The target is a DUF6950 domain-containing protein. Its site spans a helical patch and neighboring strands and loops, and the binder is an antibody Fv.

Target: MHIADFVAAEAQKPFRWGETDCASTADRWIKDKTGLSPLVRAGLIYRDEYDATAILIERGGFPVIVNRAMKLVGFEKTEAPQIGDVGLILRSGRMCLAIRTETLWFSRDESGLVGAPLDAVWKAWRIQCQ

Starting design: VH: QVQLQESGPGLVKPSETLSLTCTVSGFSVSDYDWHWVRQAPGKGLEWLGVINDALHPEYNTPFTSRLTISVDTSKNQFSLKLSSVTAADTAVYYCAREDELPLDHWGQGTLVTVSS VL: EIVLTQSPDFQSVTPKEKVTITCRASQSVLNFLHWYQQKPDQSPKLLIKHANKLESGIPSRFSGSGSGTDFTLTINSLEAEDAATYYCQQSSSLPWTFGQGTKLEIK

Predicted starting complex, target first:
């Protein structure tokens, strides 16, 4: 699926913990592109904010979870993200996962759709078939 | 044994650039996130910024226009440059390693005095 | 930015007594709060990570507790070598911030 079609489809969805939050949205894109679900394999599975928070506390926080999940499935970090890559972005001091598009980082959080500037990236991973 | 060692001039003139290097031994600079923290004489700790293992830096808000943190992987070092310094930038400067969000190793610190 | 406020700023303490230092965050940091010890003319040293986990090599008289916004560092039987300044630090969001410090002195 092309990134533009994915973004258009995701833009129609409401926010739901465990389904259409920033982590679930990014993991769905990675699965569509590669067949792998690194966050599901790492056990980031939850149905509400309470469960998600408990996992974050147990696992050392969102960046640590993401770092370990990407390493588990063999995705390499990149200093030069390309369209379709996934990154941790900084937004109001908080990190969430986002998908690199031509002009912005695409994501979704409790406030709705997120379009972060390209320089908001903290870390990025090359998303490609292994 | 992991060691961090700051080096650079101890005296810098106002309006010039403060430049420090942290030499890392025992670990590859490419494997961790690296921080700079300073402490003005008699004052508390102030976080300056970080450079991560993907070479992306983030700076504390007051320093975004003046601070540059960079890595030299061939020398296993990371560096700080703070431009347009004033007497308010006089402090002990520490480099530190991030291990799963805390700073678990610190350099010994180097005093930098900004004076005419 | 998350402000960390420590209490007290200063405490003079008798050896063997229990010491309690608090850190209050301006918003929830979950358990991403860490404690450091800084002795005079030395670098800070990590004591407690993730609110309550003792760093390797740190004496068991040190402990941490709390979550969310309210955290406590406890020294159960103070020793003379514990005279230092103690800082809390949050890693929940950037920019990282430190508390203002709590100085402990021995009576």
């Amino acid at each position: 699926m092309h990134i533009a079609d994915f973004v258009a489809a995701e833009a129609q969805k409401p926010f739901r913990w465990g389904e259409t939050d920033c982590a679930s949205t990014a993991d769905r894109w990675i699965k569509d592109k590669t067949g792998l679900s690194p966050l599901v394999r790492a056990g980031l599975i939850y149905r509400d904010e309470y469960d998600a928070t408990a996992i974050l506390i147990e696992r050392g926080g969102f960046p640590v979870i993401v770092n370990r999940a990407m390493k588990l499935v063999g995705f390499e970090k990149t200093e030069a993200p390309q369209i379709g890559d996934v990154g941790l972005i900084l937004r109001s001091g908080r990190m969430c996962l986002a998908i690199r598009t031509e002009t912005l980082w695409f994501s979704r959080d409790e406030s709705g759709l997120v379009g972060a500037p390209l320089d908001a990236v903290w870390k990025a991973w090359r998303i490609q078939c292994q | 044994q992991v060691q961090l060692q700051e080096s650079g001039p101890g005296l810098v003139k106002p309006s010039e650039t403060l430049s420090l290097t942290c030499t890392v031994s025992g670990f590859s600079v490419s494997d961790y996130d690296w921080h700079w923290v300073r402490q003005a004489p008699g004052k508390g700790l102030e976080w300056l910024g970080v450079i991560n293992d993907a070479l992306h830096p983030e700076y504390n808000t007051p320093f975004t226009s003046r601070l540059t943190i960079s890595v030299d992987t061939s020398k296993n070092q990371f560096s700080l440059k703070l431009s347009s310094v004033t007497a308010a930038d006089t402090a002990v400067y520490y480099c530190a390693r991030e291990d799963e969000l805390p700073l678990d190793h610190w350099g010994q610190g180097t005093l930098v005095t900004v004076s005419s | 930015e998350i402000v960390l406020t420590q209490s007290p700023d200063f405490q003079s303490v008798t050896p063997k007594e229990k010491v309690t230092i608090t850190c209050r965050a301006s918003q929830s940091v979950l358990n991403f709060l860490h404690w450091y010890q800084q002795k005079p003319d030395q670098s800070p040293k990590l004591l407690i990570k993730h609110a309550n986990k003792l760093e390797s090599g740190i004496p068991s008289r040190f402990s941490g507790s709390g979550s969310g916004t309210d955290f406590t560092l406890t020294i159960n039987s103070l020793e003379a070598e514990d005279a230092a300044t103690y800082y809390c630090q949050q890693s929940s969001s950037l920019p990282w911030t430190f508390g203002q410090g709590t100085k402990l002195e021995i009576k």

Binder residues carry H: (heavy) or L: (light) and are numbered sequentially along each chain; unprefixed residues are the target's. Initially, CDR-H2 sits over Trp122 and Lys123, CDR-H3 meets Val64 and Arg68, CDR-L1 lies along Thr53 to Gly61, and CDR-L3 reaches Leu90 and Gly93.

All structures and outcomes here are computed, not measured. Each variant is built on and compared with the template, the best design so far.

## Variant 1: L:Leu30

Lysine in place of L:Leu30 gives a large loss in predicted affinity. The leucine rests against Thr53 and Ile57, a patch probably ill suited to a charge. The variant has no reliable pose, so its own contacts are unknown.

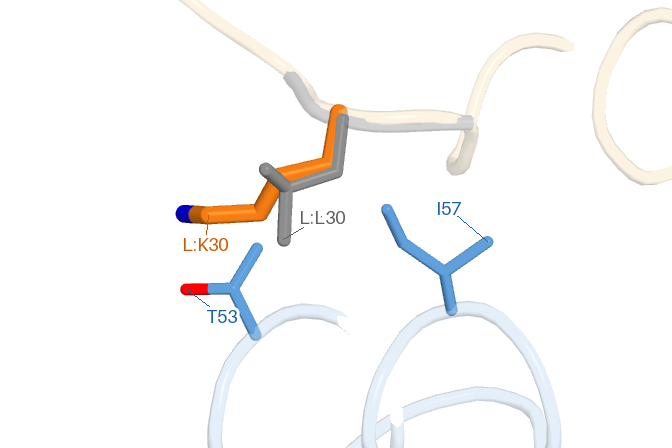
Lysine (orange) in place of L:Leu30 (gray), overlaid on the template's pose, with target Thr53 and Ile57 in blue. In every panel, a dashed line is a polar contact in that particular model; a bond that most other predictions lack is treated as absent in the text.

## Variant 2: L:Asn31

The variant with tyrosine in place of L:Asn31 is predicted to bind far worse. Asparagine lies against Ile57, where a large ring may not fit, though no trustworthy complex emerges to check this.

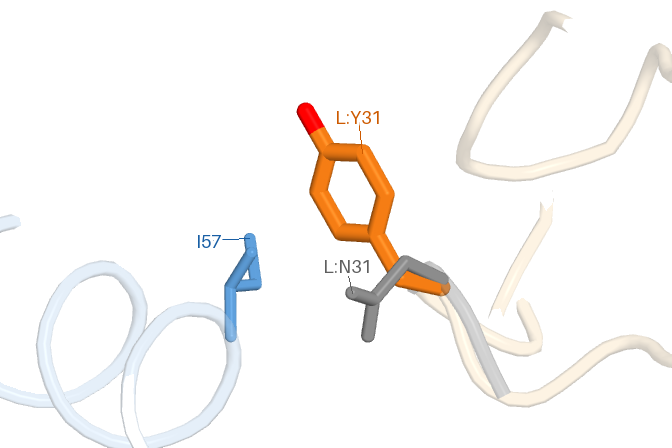
Tyrosine in place of L:Asn31, overlaid on the template's pose beside Ile57.

## Variant 3: H:Ala54 and L:Leu94

Leucine in place of H:Ala54, evaluated together with phenylalanine in place of L:Leu94, helps predicted binding, and this becomes the template. Where alanine only grazes Glu79, H:Leu54 lies against Lys77, Glu79 and Lys123. L:Phe94 keeps the Leu90 contact and the backbone hydrogen bond with Gly93, and also reaches Trp122.

Fuller packing plausibly outweighs what is lost between H:Asp53 and Lys77 and between H:Leu55 and Glu79, but neither mutation can be credited alone.

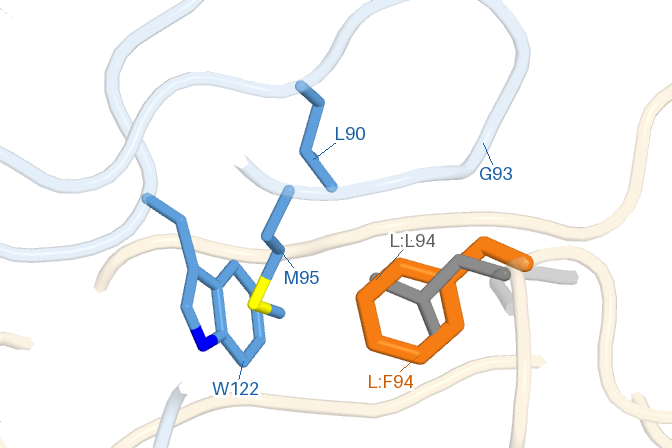
Phenylalanine in place of L:Leu94, with Leu90, Gly93, Met95 and Trp122.

## Variant 4: H:Pro57

Introducing threonine in place of H:Pro57 is expected to raise binding, and the mutation is kept. Both residues only brush Trp122, so contacts don't explain the gain. Removing proline may let CDR-H2 settle more comfortably.

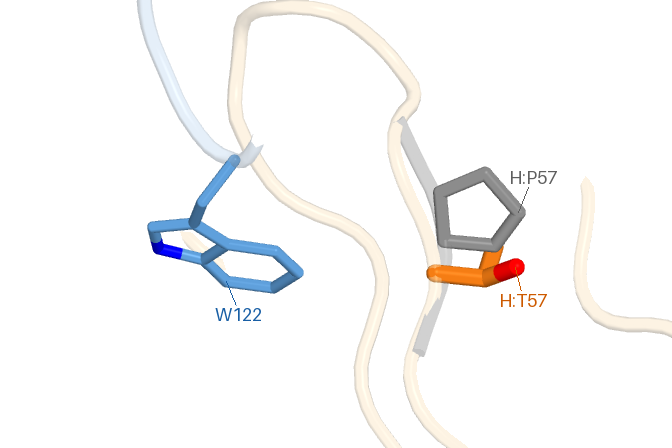
Threonine in place of H:Pro57, near Trp122.

## Variant 5: H:Leu54 and L:Leu30

Phenylalanine in place of H:Leu54 plus isoleucine in place of L:Leu30 brings a steep loss in predicted affinity. In the template, H:Leu54 fits among Lys77, Thr78, Glu79 and Lys123, while L:Leu30 covers Thr53, Leu56 and Ile57. The variant cannot be placed with confidence. Both replacements are hydrophobic, suggesting a shape problem at one site or both.

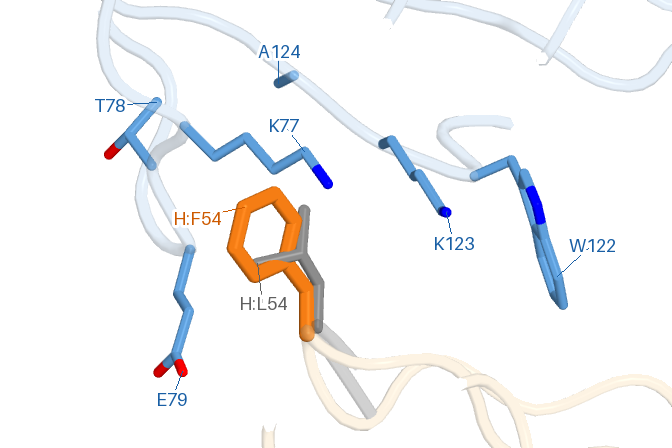
Phenylalanine in place of H:Leu54, with Lys77, Thr78, Glu79 and Lys123.

## Variant 6: H:Thr57 and H:Glu58

The variant with aspartate in place of H:Thr57 and valine in place of H:Glu58 is predicted to bind worse. H:Asp57 still only skims Trp122. Glutamate spans Leu90 and Trp122, whereas the shorter valine reaches only Trp122, and L:Leu30 also loses Leu56. Reduced reach is a plausible cause, but the aspartate may contribute.

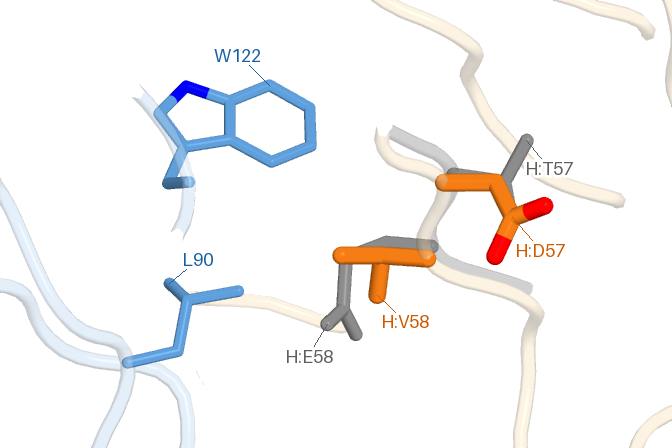
Aspartate in place of H:Thr57 and valine in place of H:Glu58, with Leu90 and Trp122.

## Variant 7: L:Asn31

Histidine in place of L:Asn31 badly hurts computed binding. Both touch Ile57, but only the template's asparagine hydrogen bonds to its backbone. L:Leu30 also loses Leu56, and a new hydrogen bond from L:Gln27 to Arg94 doesn't compensate. Taken with the tyrosine result, this suggests that rings fit poorly here.

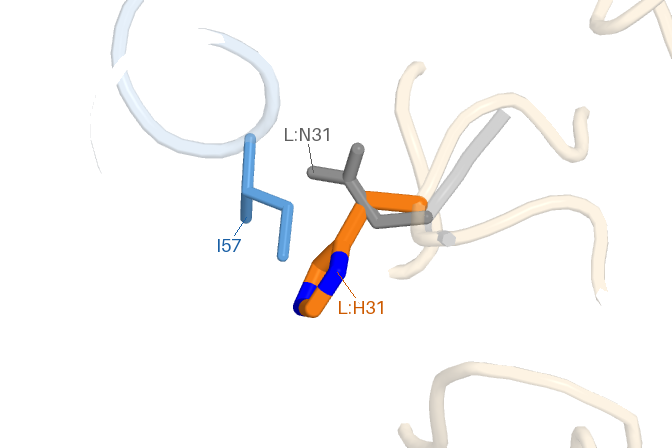
Histidine in place of L:Asn31, beside Ile57.

## Variant 8: H:Leu101

Introducing tyrosine in place of H:Leu101 is expected to lower binding sharply. Leucine makes only glancing contact with Gly60 and Val64, yet tyrosine leaves no dependable pose. Light contact need not mean there is room for something larger.

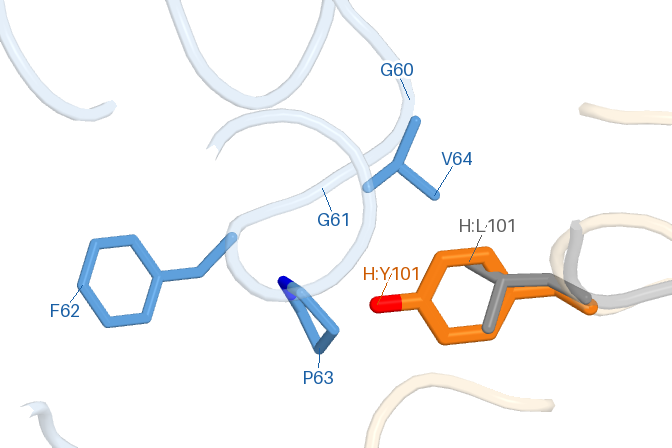
Tyrosine in place of H:Leu101, with the stretch from Gly60 to Val64.

## Variant 9: H:Val50

Threonine in place of H:Val50 leaves predicted affinity about level, and the template keeps valine. These similarly shaped side chains both sit against Trp122, and the hydroxyl appears to be tolerated without adding anything.

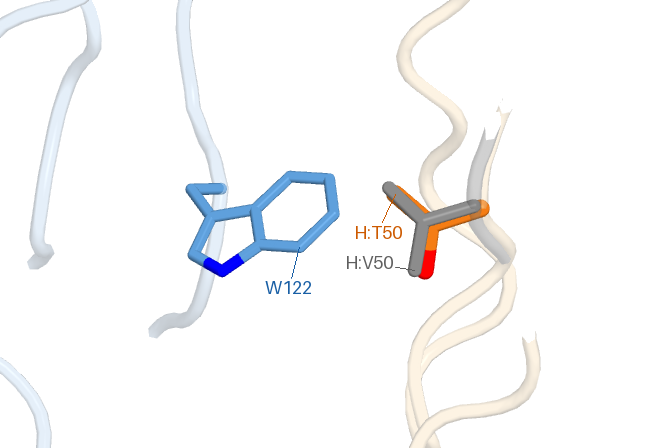
Threonine in place of H:Val50, beside Trp122.

## Variant 10: H:Asn52

The variant with aspartate in place of H:Asn52 is predicted to bind far worse. Asparagine nestles against Trp122 and Lys123 and hydrogen bonds to the Trp122 backbone; aspartate yields no reliable pose. Their shapes nearly match, so the lost hydrogen bond donor or the added charge is probably responsible.

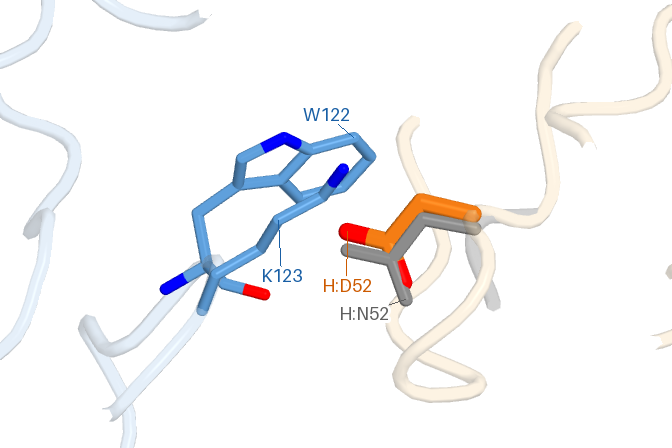
Aspartate in place of H:Asn52, overlaid on the template's pose with Trp122 and Lys123.

## Variant 11: L:Ser92

Leucine in place of L:Ser92 helps modelled binding and joins the template. Serine has no consistent partner, whereas leucine lies against Arg94, as L:Ser93 now does too. Arginine's long side chain offers a packing surface despite its charge. That apparently outweighs two lost hydrogen bonds, from H:Ис56 to the Val121 backbone and from L:Asn31 to the Ile57 backbone.

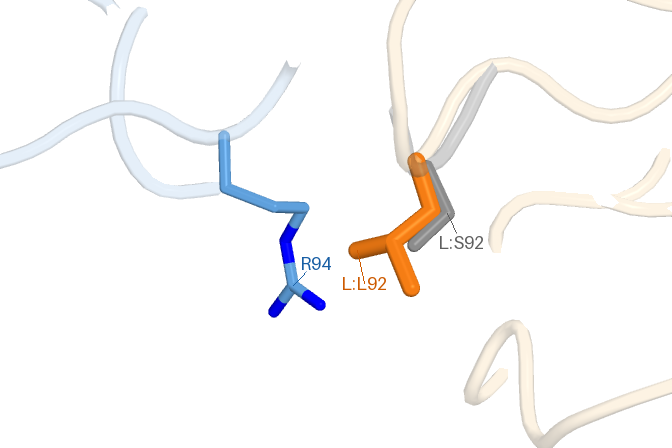
Leucine in place of L:Ser92, beside Arg94.

## Variant 12: H:Asn52

Introducing threonine in place of H:Asn52 is expected to lower binding. Threonine keeps neither the Trp122 backbone hydrogen bond nor the packing against Trp122 and Lys123, and the binder adopts a different pose. As with aspartate, the result suggests that the amide anchors this loop.

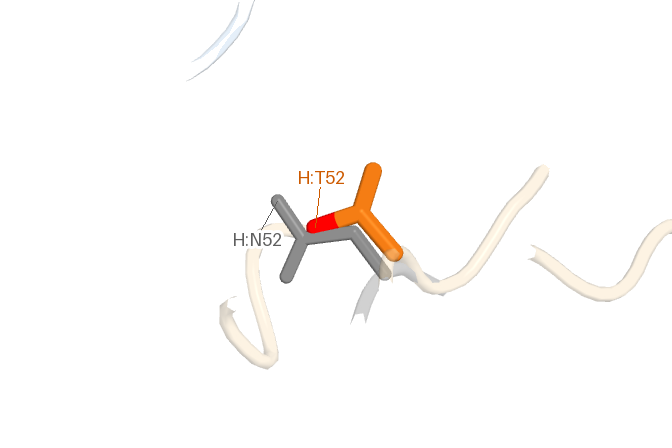
Threonine in place of H:Asn52, with the template overlaid on the variant's pose.

## Variant 13: H:Leu54

Aspartate in place of H:Leu54 causes a large loss in predicted affinity. Leucine's packing from Lys77 to Glu79 and against Lys123 gives way to a negative charge near Glu79, and the salt bridge from H:Asp33 to Lys123 disappears. Despite the nearby lysines, repulsion and lost packing likely dominate.

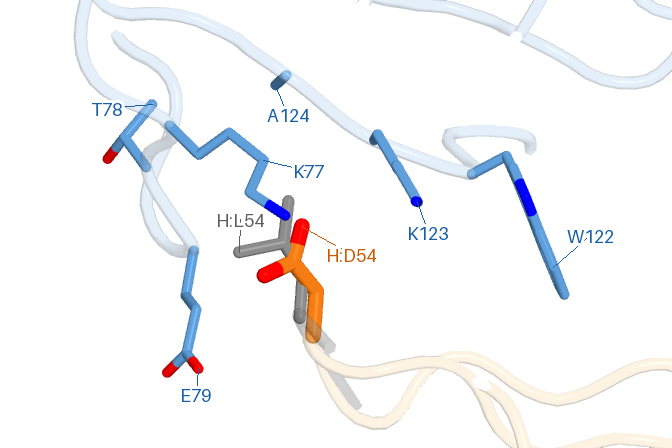
Aspartate in place of H:Leu54, with Lys77, Thr78, Glu79 and Lys123.

## Variant 14: H:Glu100 and L:Leu30

The variant with leucine in place of H:Glu100 and aspartate in place of L:Leu30 is predicted to bind far worse. The glutamate touches Val64 and forms a salt bridge with Arg68 that leucine cannot make. Aspartate brings charge to the position facing Thr53 and Ile57. No convincing pose results, and either mutation could be responsible.

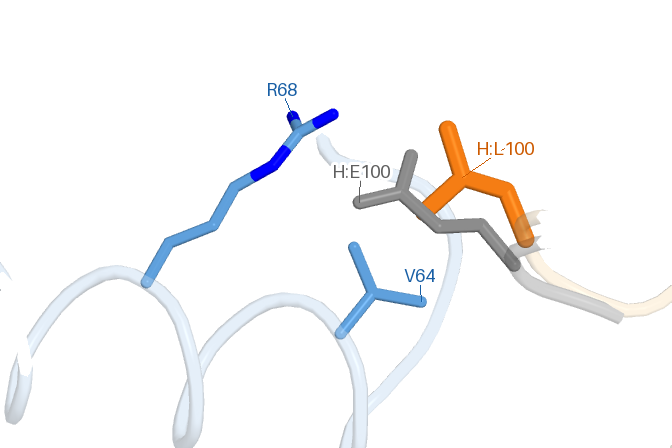
Leucine in place of H:Glu100, overlaid on the template's pose with Val64 and Arg68.

## Variant 15: H:His56

Tyrosine in place of H:His56 hurts predicted binding. It keeps histidine's contact with Trp122, adds Val121 and hydrogen bonds to the Glu79 backbone. These richer contacts don't explain the loss.

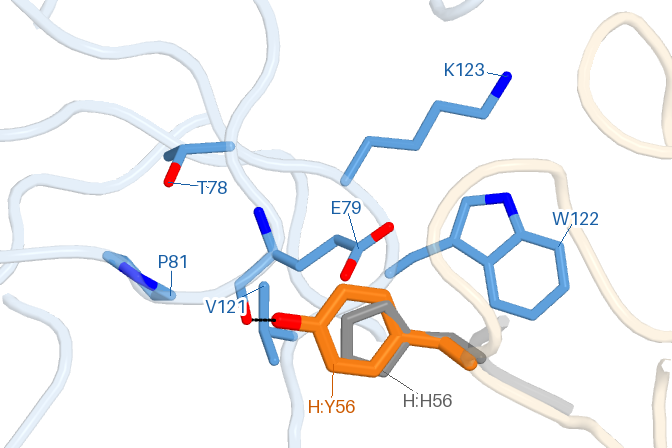
Tyrosine in place of H:His56, with Glu79, Val121 and Trp122.

## Variant 16: L:Phe32

Introducing histidine in place of L:Phe32 is expected to lower binding greatly. Phenylalanine covers Leu56, Gly60 and Gly61, while histidine retains only Gly61, and L:Leu30 loses Thr53 and Ile57. H:Leu101 gains Val64 and L:Asn31 regains its Ile57 hydrogen bond, but that is not enough. Glycines leave a flat surface that probably suits the larger, nonpolar ring.

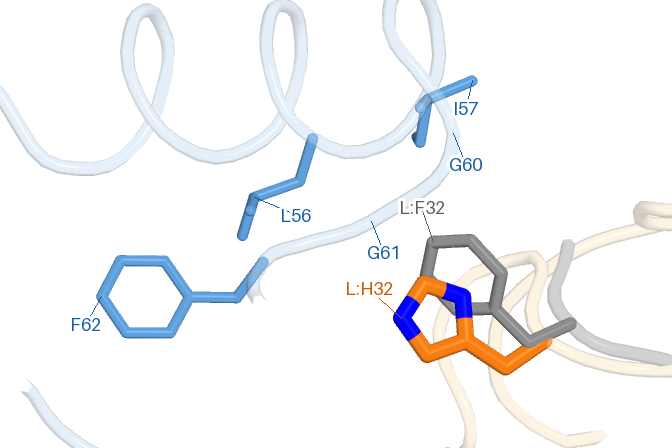
Histidine in place of L:Phe32, with Leu56, Ile57, Gly60 and Gly61.

## Variant 17: L:Phe94

Lysine in place of L:Phe94 produces a large loss in predicted affinity. The backbone hydrogen bond with Gly93 survives, but packing against Leu90, Met95 and Trp122 vanishes. H:Glu58 also loses Trp122, although H:His56 recovers its Val121 hydrogen bond. This hydrophobic cluster seems to need a nonpolar partner.

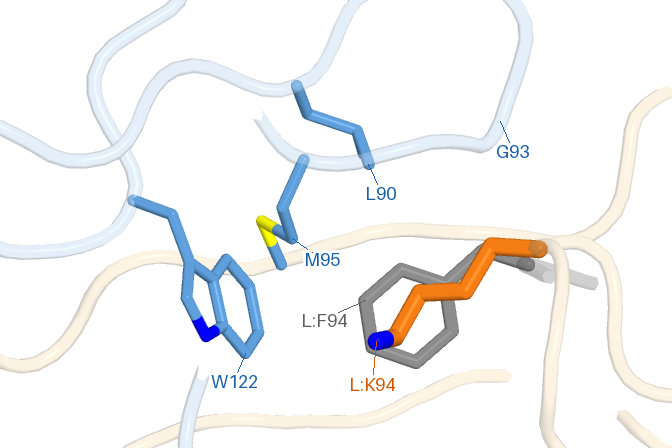
Lysine in place of L:Phe94, with Leu90, Gly93, Met95 and Trp122.

## The resulting design

Variant 11 is the best overall and is predicted to bind far better than the start. It carries H:Leu54, H:Thr57, L:Leu92 and L:Phe94.

Final design: VH: QVQLQESGPGLVKPSETLSLTCTVSGFSVSDYDWHWVRQAPGKGLEWLGVINDLLHTEYNTPFTSRLTISVDTSKNQFSLKLSSVTAADTAVYYCAREDELPLDHWGQGTLVTVSS VL: EIVLTQSPDFQSVTPKEKVTITCRASQSVLNFLHWYQQKPDQSPKLLIKHANKLESGIPSRFSGSGSGTDFTLTINSLEAEDAATYYCQQSLSFPWTFGQGTKLEIK

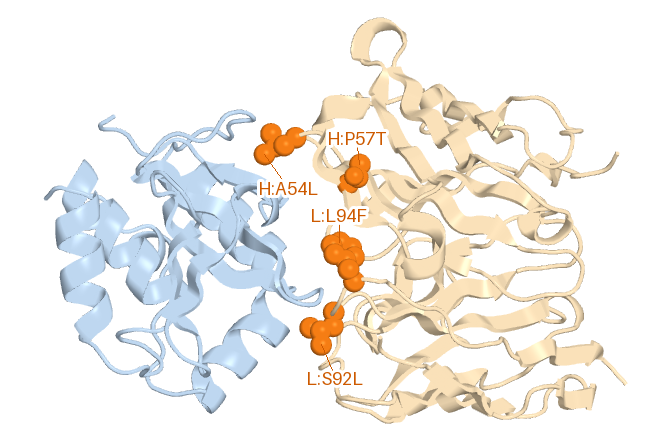
The final complex, with the target pale blue, the binder pale orange and side chains that differ from the start as orange spheres.

Around Trp122 and Lys123, the predictions favor a neutral amide at H:Asn52, the reach of H:Glu58 and an aliphatic side chain at H:Leu54. They also favor nonpolar packing from the light chain: L:Phe94 in the Leu90, Met95 and Trp122 cluster, L:Leu92 along Arg94, and L:Leu30 and L:Phe32 over the helix and adjoining glycines. Acids supply salt bridges, H:Asp33 to Lys123, H:Asp53 to Lys77 and Lys123, and H:Glu100 to Arg68, though none is tested alone. H:Thr57 is preferred to proline, and H:Val50 tolerates threonine.

The predictions argue against charge at L:Leu30 or L:Phe94, aspartate at H:Asn52 or H:Leu54, histidine at L:Phe32, and bulkier aromatics at L:Asn31, H:His56 or H:Leu101.